Biochemist: How does a binder cover exposed methionines and a phenylalanine while satisfying the arginines and glutamines around them? That is the problem posed by this largely helical site on an LTXXQ motif family protein from Bacteroidota.

The target: MIAPIAVAIGLLSFSSTYAQRGDTAAMRQRQEAMMKKMTEDLKLTSVQVDSLTAIQKEFQPKMRDIFMDQSLSREDKQAKIQPLNEERNKRIQAALGDDLYKKYQQWMEDNRPMRRQQ

The starting minibinder: PISEERREELKERFKELIEQLAAATTDGESTEILLDILETLKEVFEPAALEDIERNFAEFLEIVASAEDLDPNLAFLIGDMLEILKMRAEERHQ

Here is the predicted structure of the unmutated complex.
């Protein structure tokens, strides 16, 4: 466990071939597992899950398009990304209500990689 | 095509940025680090080398995606970007 990231870096190819690492199915399974875990831990209703999913569907493409827009400088990208993060979080707060939003925020802190040793 | 010296410098930078991303605690920190990766790739490759830039960005994202306990918001963003990068790579080869 000491250097799982360093081992991954050692596997990094700077070749022109993308296909040998191009499987997004595992990423979709990870996304589903994370959503399921959050749903179970926070006891979200199906309406709340649907609301969070709709918010994700709205904001993810906007964030992606900014990152992948090569005509924007780094500064311009950050200026566009920051308000999107803020608005997304406000929408989540509205969907969950204040009490559950506090639990959601704590869940996000508890489930970050750096925190798992605690 | 990049020199072996540049390749080693890029690997060192990626290691540092991946470690920073794993330690990030806010959405702002995570998105800043992803922007730093893109800027590093643009410094290493010529501006017209969009295919090389996107291919290496996808490789970086795949490495991050393989890490355990990935932040959920980051996991969703990375997955979305990987889908688009794969689609573009496929279109280039048709």
């Amino acid at each position: 466990m000491i250097a799982p990231i360093a081992v991954a870096i050692g596997l990094l190819s700077f070749s022109s071939t993308y296909a040998q690492r191009g499987d997004t199915a595992a990423m979709r399974q990870r996304q589903e597992a994370m959503m399921k875990k959050m749903t179970e831990d926070l006891k979200l209703t199906s309406v709340q899950v649907d609301s969070l999913t709709a918010i994700q569907k709205e904001f993810q493409p906007k964030m992606r398009d900014i990152f992948m827009d090569q005509s924007l400088s780094r500064e311009d990208k950050q200026a566009k990304i920051q308000p999107l993060n803020e608005e997304r979080n406000k929408r989540i707060q509205a969907a969950l209500g204040d009490d559950l939003y506090k639990k959601y925020q704590q869940w996000m802190e508890d489930n970050r990689p750096m925190r798992r040793q605690q | 095509p990049i020199s072996e010296e540049r390749r080693e410098e890029l690997k060192e930078r990626f290691k540092e940025l991946i470690e920073q991303l794993a330690a990030a605690t806010t959405d702002g920190e995570s998105t800043e680090i992803l922007l730093d990766i893109l800027e590093t790739l643009k410094e290493v490759f010529e501006p017209a080398a969009l295919e090389d830039i996107e291919r290496n960005f996808a490789e970086f994202l795949e490495i991050v995606a393989s890490a355990e306990d990935l932040d959920p918001n980051l996991a969703f963003l990375i997955g979305d970007m990987l889908e688009i990068l794969k689609m573009r790579a496929e279109e280039r080869h048709q």

Structural biologist: Every structure and binding verdict here is computed, with nothing measured.

Biochemist: Start with E43->Q/E62->R/D71->F in the binder. What do the old residues touch?

Structural biologist: E62 lies against target R21, D71 forms a salt bridge with target R112, and E43 has no steady partner. Predicted affinity falls sharply, and no reliable pose emerges. Removing acids beside target arginines may be costly, but the substitutions cannot be separated.

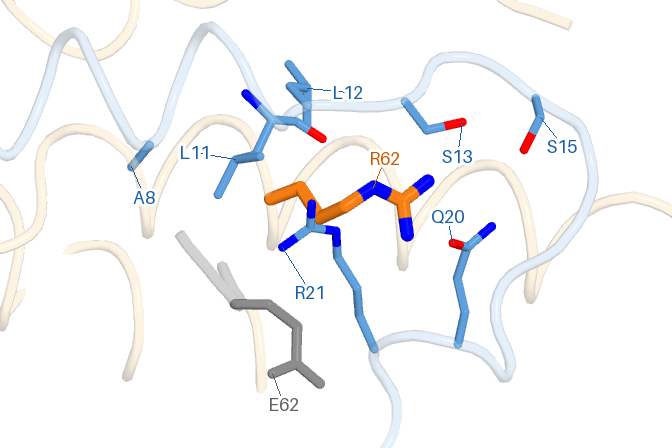
E62->R is overlaid on the earlier pose near target L12, Q20 and R21, with the old side chain gray, the new one orange and target residues blue. These views use one predicted model apiece and draw its polar contacts as dashes; a bond that most other predictions lack is treated as absent in the text.

Biochemist: What about L10->M/A24->D/F76->N?

Structural biologist: L10 touches target F14, A24 has a backbone hydrogen bond with target R112, and F76 rests on target Q31 and Q56. This mutant ranks far worse. Its placement is too uncertain to reveal why.

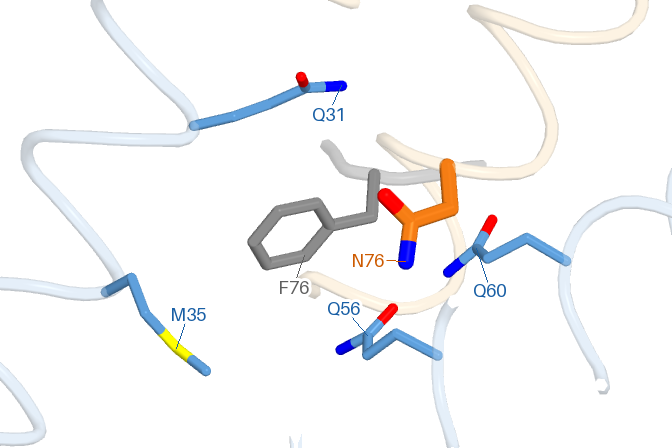
F76->N is overlaid on the earlier pose near target Q31 and Q56.

Biochemist: And L10->M/E83->D/K86->H?

Structural biologist: Besides the L10 contact, this alters helix 4, where E83 pairs with target R28 and K86 grazes target D23 and T24. It is expected to be a much weaker binder, with no dependable pose. The shorter aspartate might fail to reach the arginine.

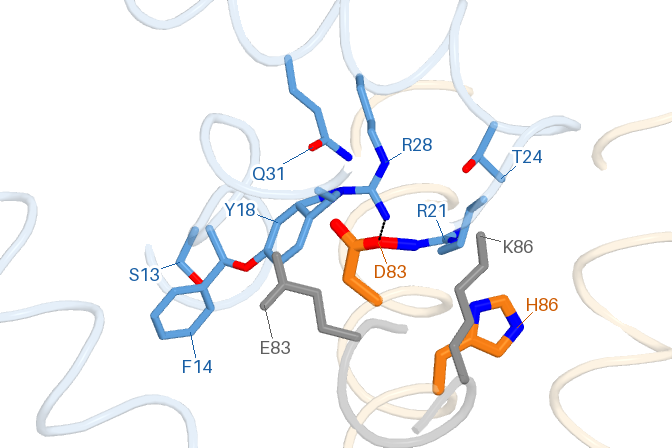
K86->H and E83->D appear with target T24 and R28.

Biochemist: How does K11->L/I18->L/E39->G fare?

Structural biologist: In helix 1, K11 meets target F14 and I18 meets target I5 and I9; in helix 2, E39 touches target R74. Predicted affinity drops steeply. The pose is unresolved, though glycine could plausibly loosen helix 2.

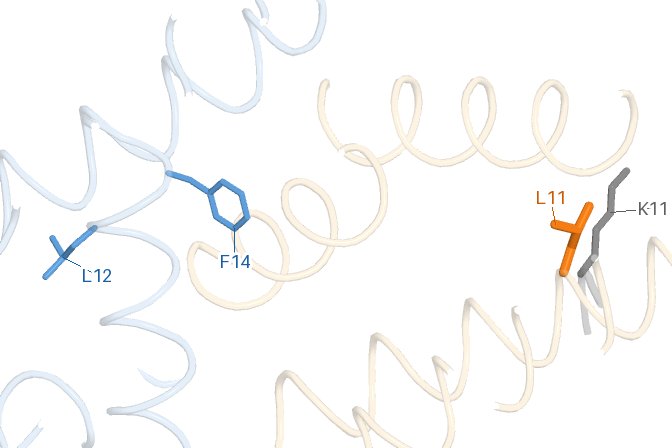
K11->L appears beside target L12 and F14.

Biochemist: What happens with L10->A/A23->M/A67->M?

Structural biologist: L10 leans on target F14, A23 has no lasting contact, and loop residue A67 brushes target R30. The mutant ranks worse. In a different pose, M23 gains a backbone hydrogen bond with target R112 and touches target M114, while A10 and A67's replacement sit free. Those gains apparently fail to compensate.

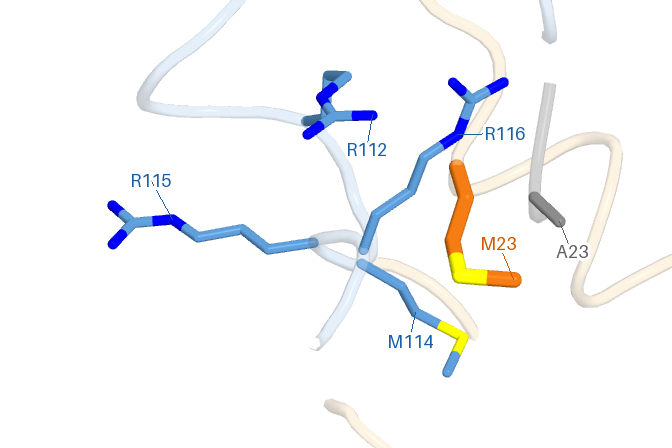
A23->M appears with target R112 and M114.

Biochemist: And L35->F/S66->M?

Structural biologist: L35, in helix 2, nestles among target F67, R74, K77, Q78 and I81, while S66 skims target R30. Predicted affinity falls a long way, leaving no credible pose. A rigid ring may crowd the space that leucine fills.

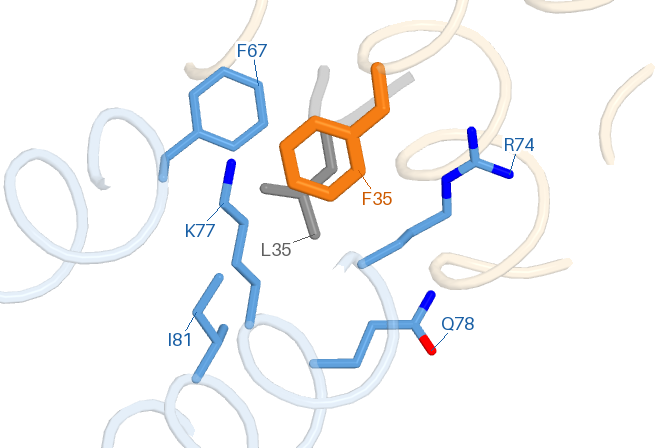
L35->F appears among target F67, K77 and I81.

Biochemist: Suppose the pair is L35->F/E62->L?

Structural biologist: That changes the same leucine and the glutamate against target R21. It too ranks far worse, without a settled pose. The shared phenylalanine becomes more suspect, although neither mutant isolates it.

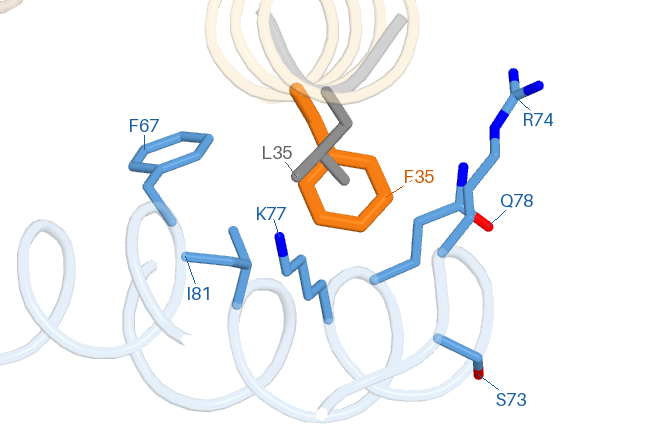
L35->F is shown with target F67, R74 and Q78.

Biochemist: What of K11->I/A24->D/D71->H?

Structural biologist: K11 contacts target F14, while A24 and D71 both engage target R112. A much weaker binder is expected. Losing the D71 salt bridge might contribute, but there is no trustworthy pose to check.

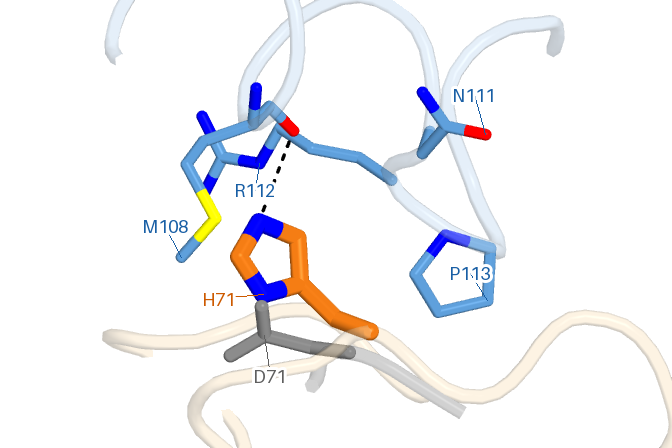
D71->H appears near target M108 and R112.

Biochemist: How about L38->Y/R55->Y/S66->W?

Structural biologist: L38 touches target F67, and S66 grazes target R30. R55, in helix 3, lies along target S16, T17 and Y18, hydrogen-bonding to the serine's backbone. Predicted affinity falls. The pose shifts: Y38 meets target M68, the other new rings find no steady partner, and binder D27 loses its salt bridge to target R88. The added bulk seems a poor trade for those polar contacts.

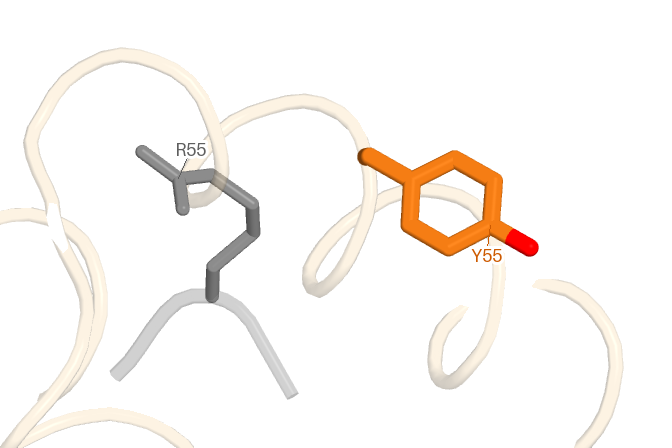
R55->Y is shown with the old binder laid onto the new pose and no target residue close enough to draw.

Biochemist: And L34->Q/L50->Y/F76->Q?

Structural biologist: L34 rests on target F67, L50 on target Q70, and F76 on target Q31 and Q56. Predicted affinity rises sharply, making this the current lead. In a shifted pose, Q34 still touches target F67, Y50 sits free, and Q76 hydrogen-bonds to target Q31. Binder L38 gains target M68, and binder P72 gains target R30 and Q31. An amide may suit the glutamine-rich patch better than phenylalanine, but the credit belongs to the set.

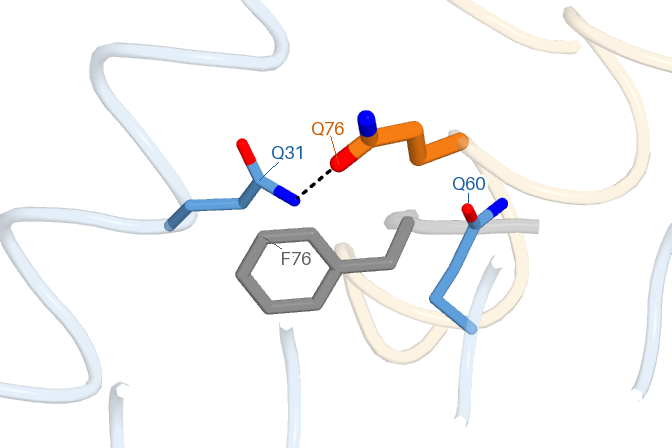
F76->Q appears near target Q31 and Q60, with the old binder laid onto the new pose.

Biochemist: Carrying those three forward, what does D36->E/F57->Y/L77->Y do?

Structural biologist: D36 pairs with target R74, F57 brushes target R21, and L77 covers target M63, R64 and F67. The ranking is about the same, so the current lead stays. E36 keeps the salt bridge, Y57 hydrogen-bonds to the backbone of target R21, and Y77 meets target Q60 and M63. Gains may offset losses, such as binder L38 leaving target F67.

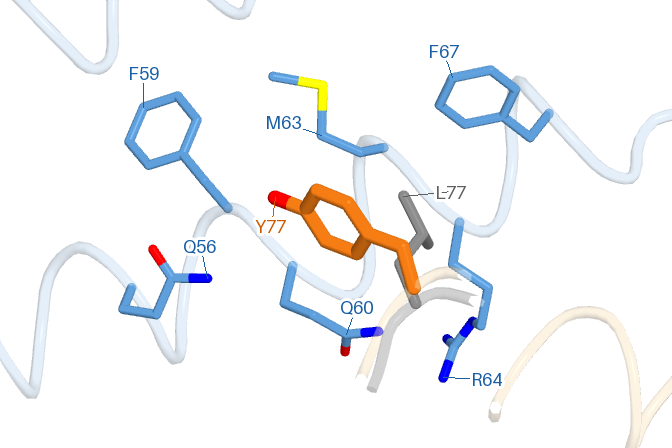
L77->Y appears among target Q60, M63, R64 and F67.

Biochemist: What about I84->V/E91->A?

Structural biologist: In helix 4, I84 spans target R64 and M68, while E91 has no regular partner. This ranks far worse. V84 keeps only target M68, and binder D27 loses target N85 and N89. Isoleucine's extra carbon may help seat the helix, though an indirect role for E91 remains possible.

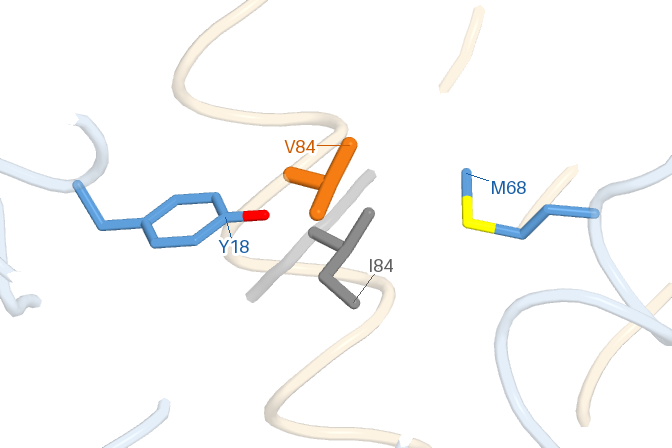
I84->V appears near target Y18 and M68, with the old binder laid onto the new pose.

Biochemist: And F57->Y/E62->R?

Structural biologist: Both sit in helix 3, where F57 skims target R21 and E62 now lacks a steady contact. This is expected to be a stronger binder and becomes the current lead. Y57 lies against target Q20, which binder E54 and L61 also engage, and R62 forms a salt bridge with target D23. Helix 3 seems better seated on this polar stretch, though either substitution could be responsible.

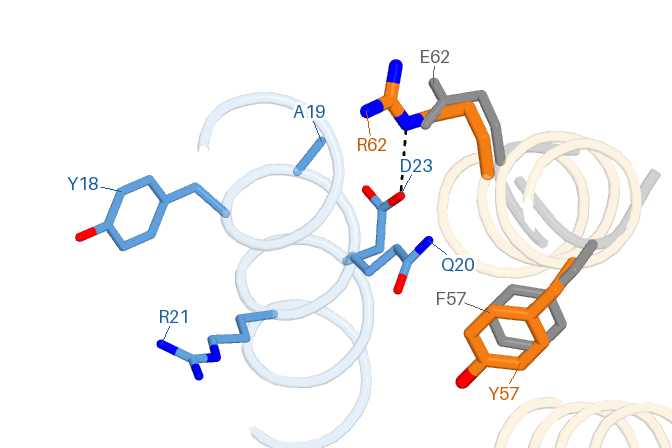
F57->Y and E62->R appear with target Q20 and D23.

Biochemist: With that pair kept too, how does V64->T/R88->G fare?

Structural biologist: V64 touches target M27. Binder R88 hydrogen-bonds to the backbone of target M68 and leans on target Q70. Predicted affinity plunges. The pose changes, and neither new residue holds a contact. Threonine's hydroxyl may suit methionine poorly, and glycine has no side chain to offer that hydrogen bond.

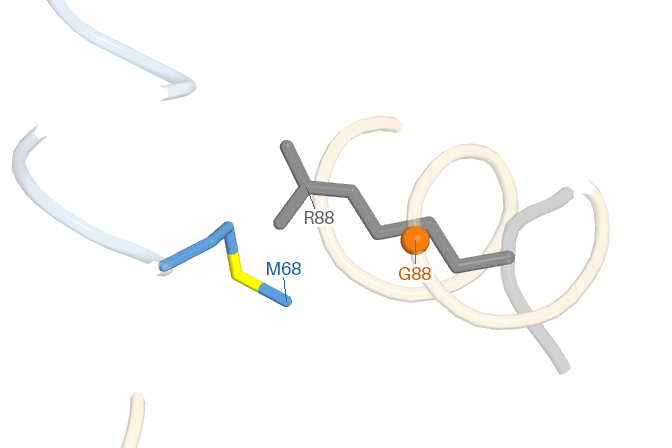
R88->G appears near target M68, with the old binder laid onto the new pose.

Biochemist: What follows from R62->G/V64->F/N73->H?

Structural biologist: R62 pairs with target D23, V64 meets target M27, and N73 hydrogen-bonds to target Q31 while touching target Q56. The mutant ranks worse. F64 retains the methionine contact, but G62 has no partner and H73 only grazes the target. The lost amide hydrogen bond, or glycine's flexibility within helix 3, could explain it.

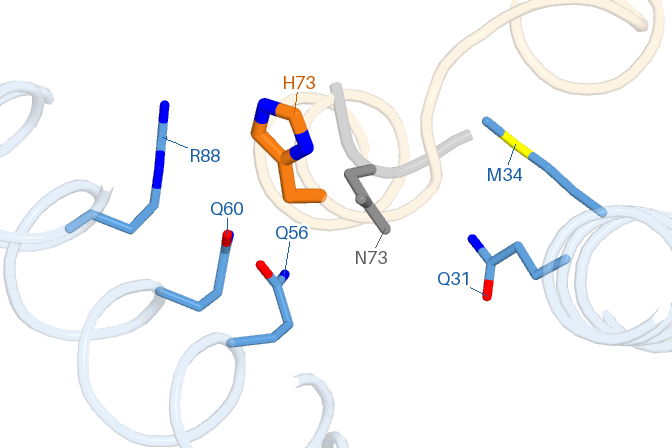
N73->H appears with target Q31, Q56 and Q60.

Biochemist: And R62->Y/Q76->H?

Structural biologist: R62 has its bridge to target D23; in the current lead, Q76 only brushes target M27, Q31 and Q60. Predicted affinity holds about level, and neither substitution is kept. Y62 scarcely reaches the aspartate, while H76 hydrogen-bonds to target Q31 and binder D80 to target Q60. Either these compensate or the salt bridge matters little.

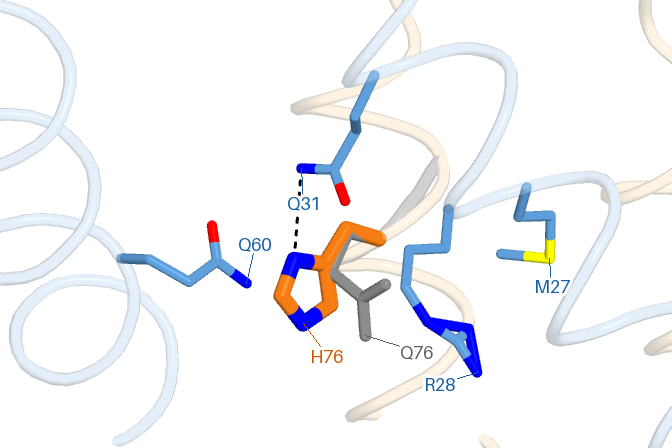
Q76->H appears near target M27, Q31 and Q60.

Biochemist: What about the reversions Q34->L/R62->E?

Structural biologist: Q34 rests on target F67, and R62 pairs with target D23. The ranking is essentially unchanged, so the current lead stands. L34 touches the same ring, while E62 hardly meets the aspartate. Neither Q34 nor R62 looks essential. That points toward Y57 for the helix 3 gain, although it brings no net benefit alongside D36->E/L77->Y.

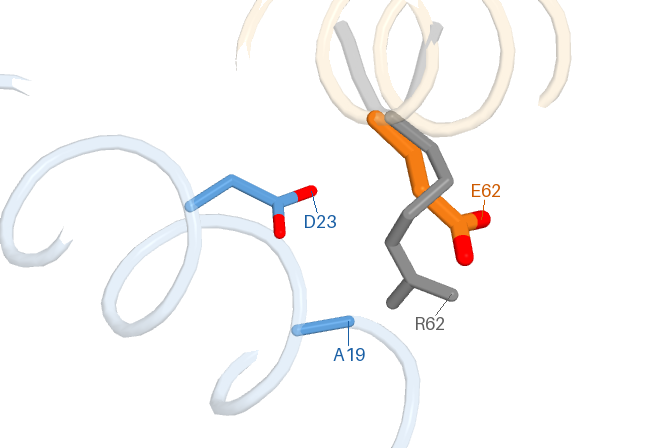
R62->E appears beside target A19 and D23.

Biochemist: How does T31->H/L38->Y do?

Structural biologist: On helix 2, T31 touches target I81, and L38 covers target F67 and M68. It is expected to be a far weaker binder and cannot be placed reliably. Larger, more polar rings may fit this hydrophobic patch badly; both mutants containing Y38 lose ground.

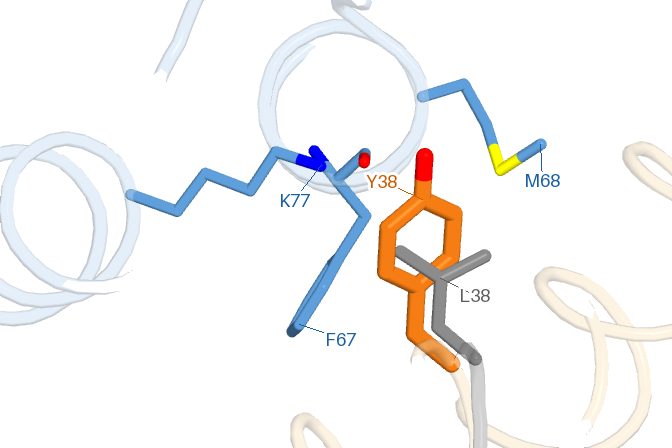
L38->Y is overlaid on the earlier pose near target F67, M68 and K77.

Biochemist: And A67->P/N73->M?

Structural biologist: A67 makes a backbone hydrogen bond with target R30, and N73 engages target Q31 and Q56. Predicted affinity falls. P67 loses its contact, while M73 keeps target Q56 but lacks the hydrogen bond to target Q31. Proline may distort the loop, and methionine probably cannot stand in for the amide.

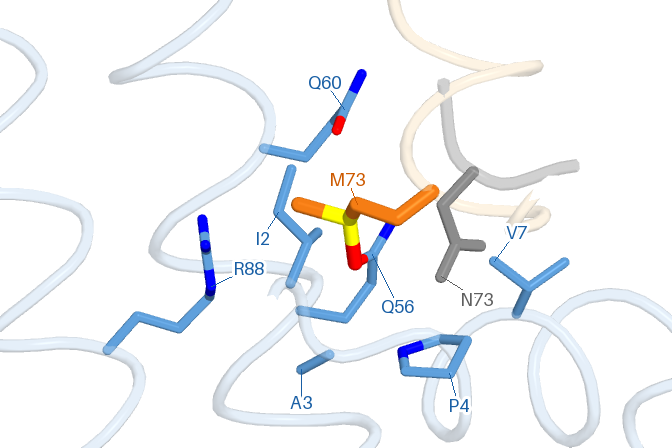
N73->M appears near target Q56 and Q60.

Biochemist: Which design comes out best overall?

Structural biologist: The one carrying L34->Q/L50->Y/F57->Y/E62->R/F76->Q. It ranks far better than the start, with a confidently predicted interface.

Its sequence: PISEERREELKERFKELIEQLAAATTDGESTEIQLDILETLKEVFEPAAYEDIERNYAEFLRIVASAEDLDPNLAQLIGDMLEILKMRAEERHQ

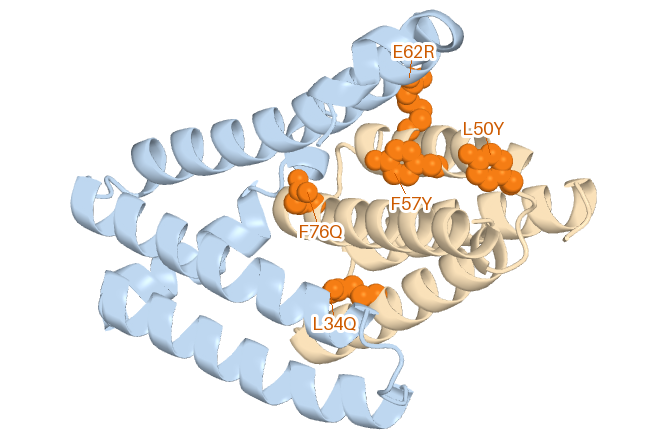
The whole final complex shows the target in pale blue and the binder in pale orange, with side chains that differ from the start as orange spheres.

Biochemist: So what does this target want from a binder?

Structural biologist: The predictions favor nonaromatic hydrophobic side chains over target F67 and M68, supplied by binder L35, L38, L77, M81, I84 and L85, with binder V64 against target M27. Around these they favor polar partners: the acids E32 and D36 for target R74, E54 and Y57 for target Q20, the N73 amide for target Q31, the A67 backbone for target R30, and binder R88 for the backbone of target M68.

Binder position 76 appears to accept glutamine or histidine, 34 glutamine or leucine, and 62 either charge. Because the substitutions come in groups, the cautions are inferences, but the predictions favor avoiding rings at binder positions 31, 35 and 38, a shorter side chain at 84, loss of the amide at 73, and glycine within the contacting helices.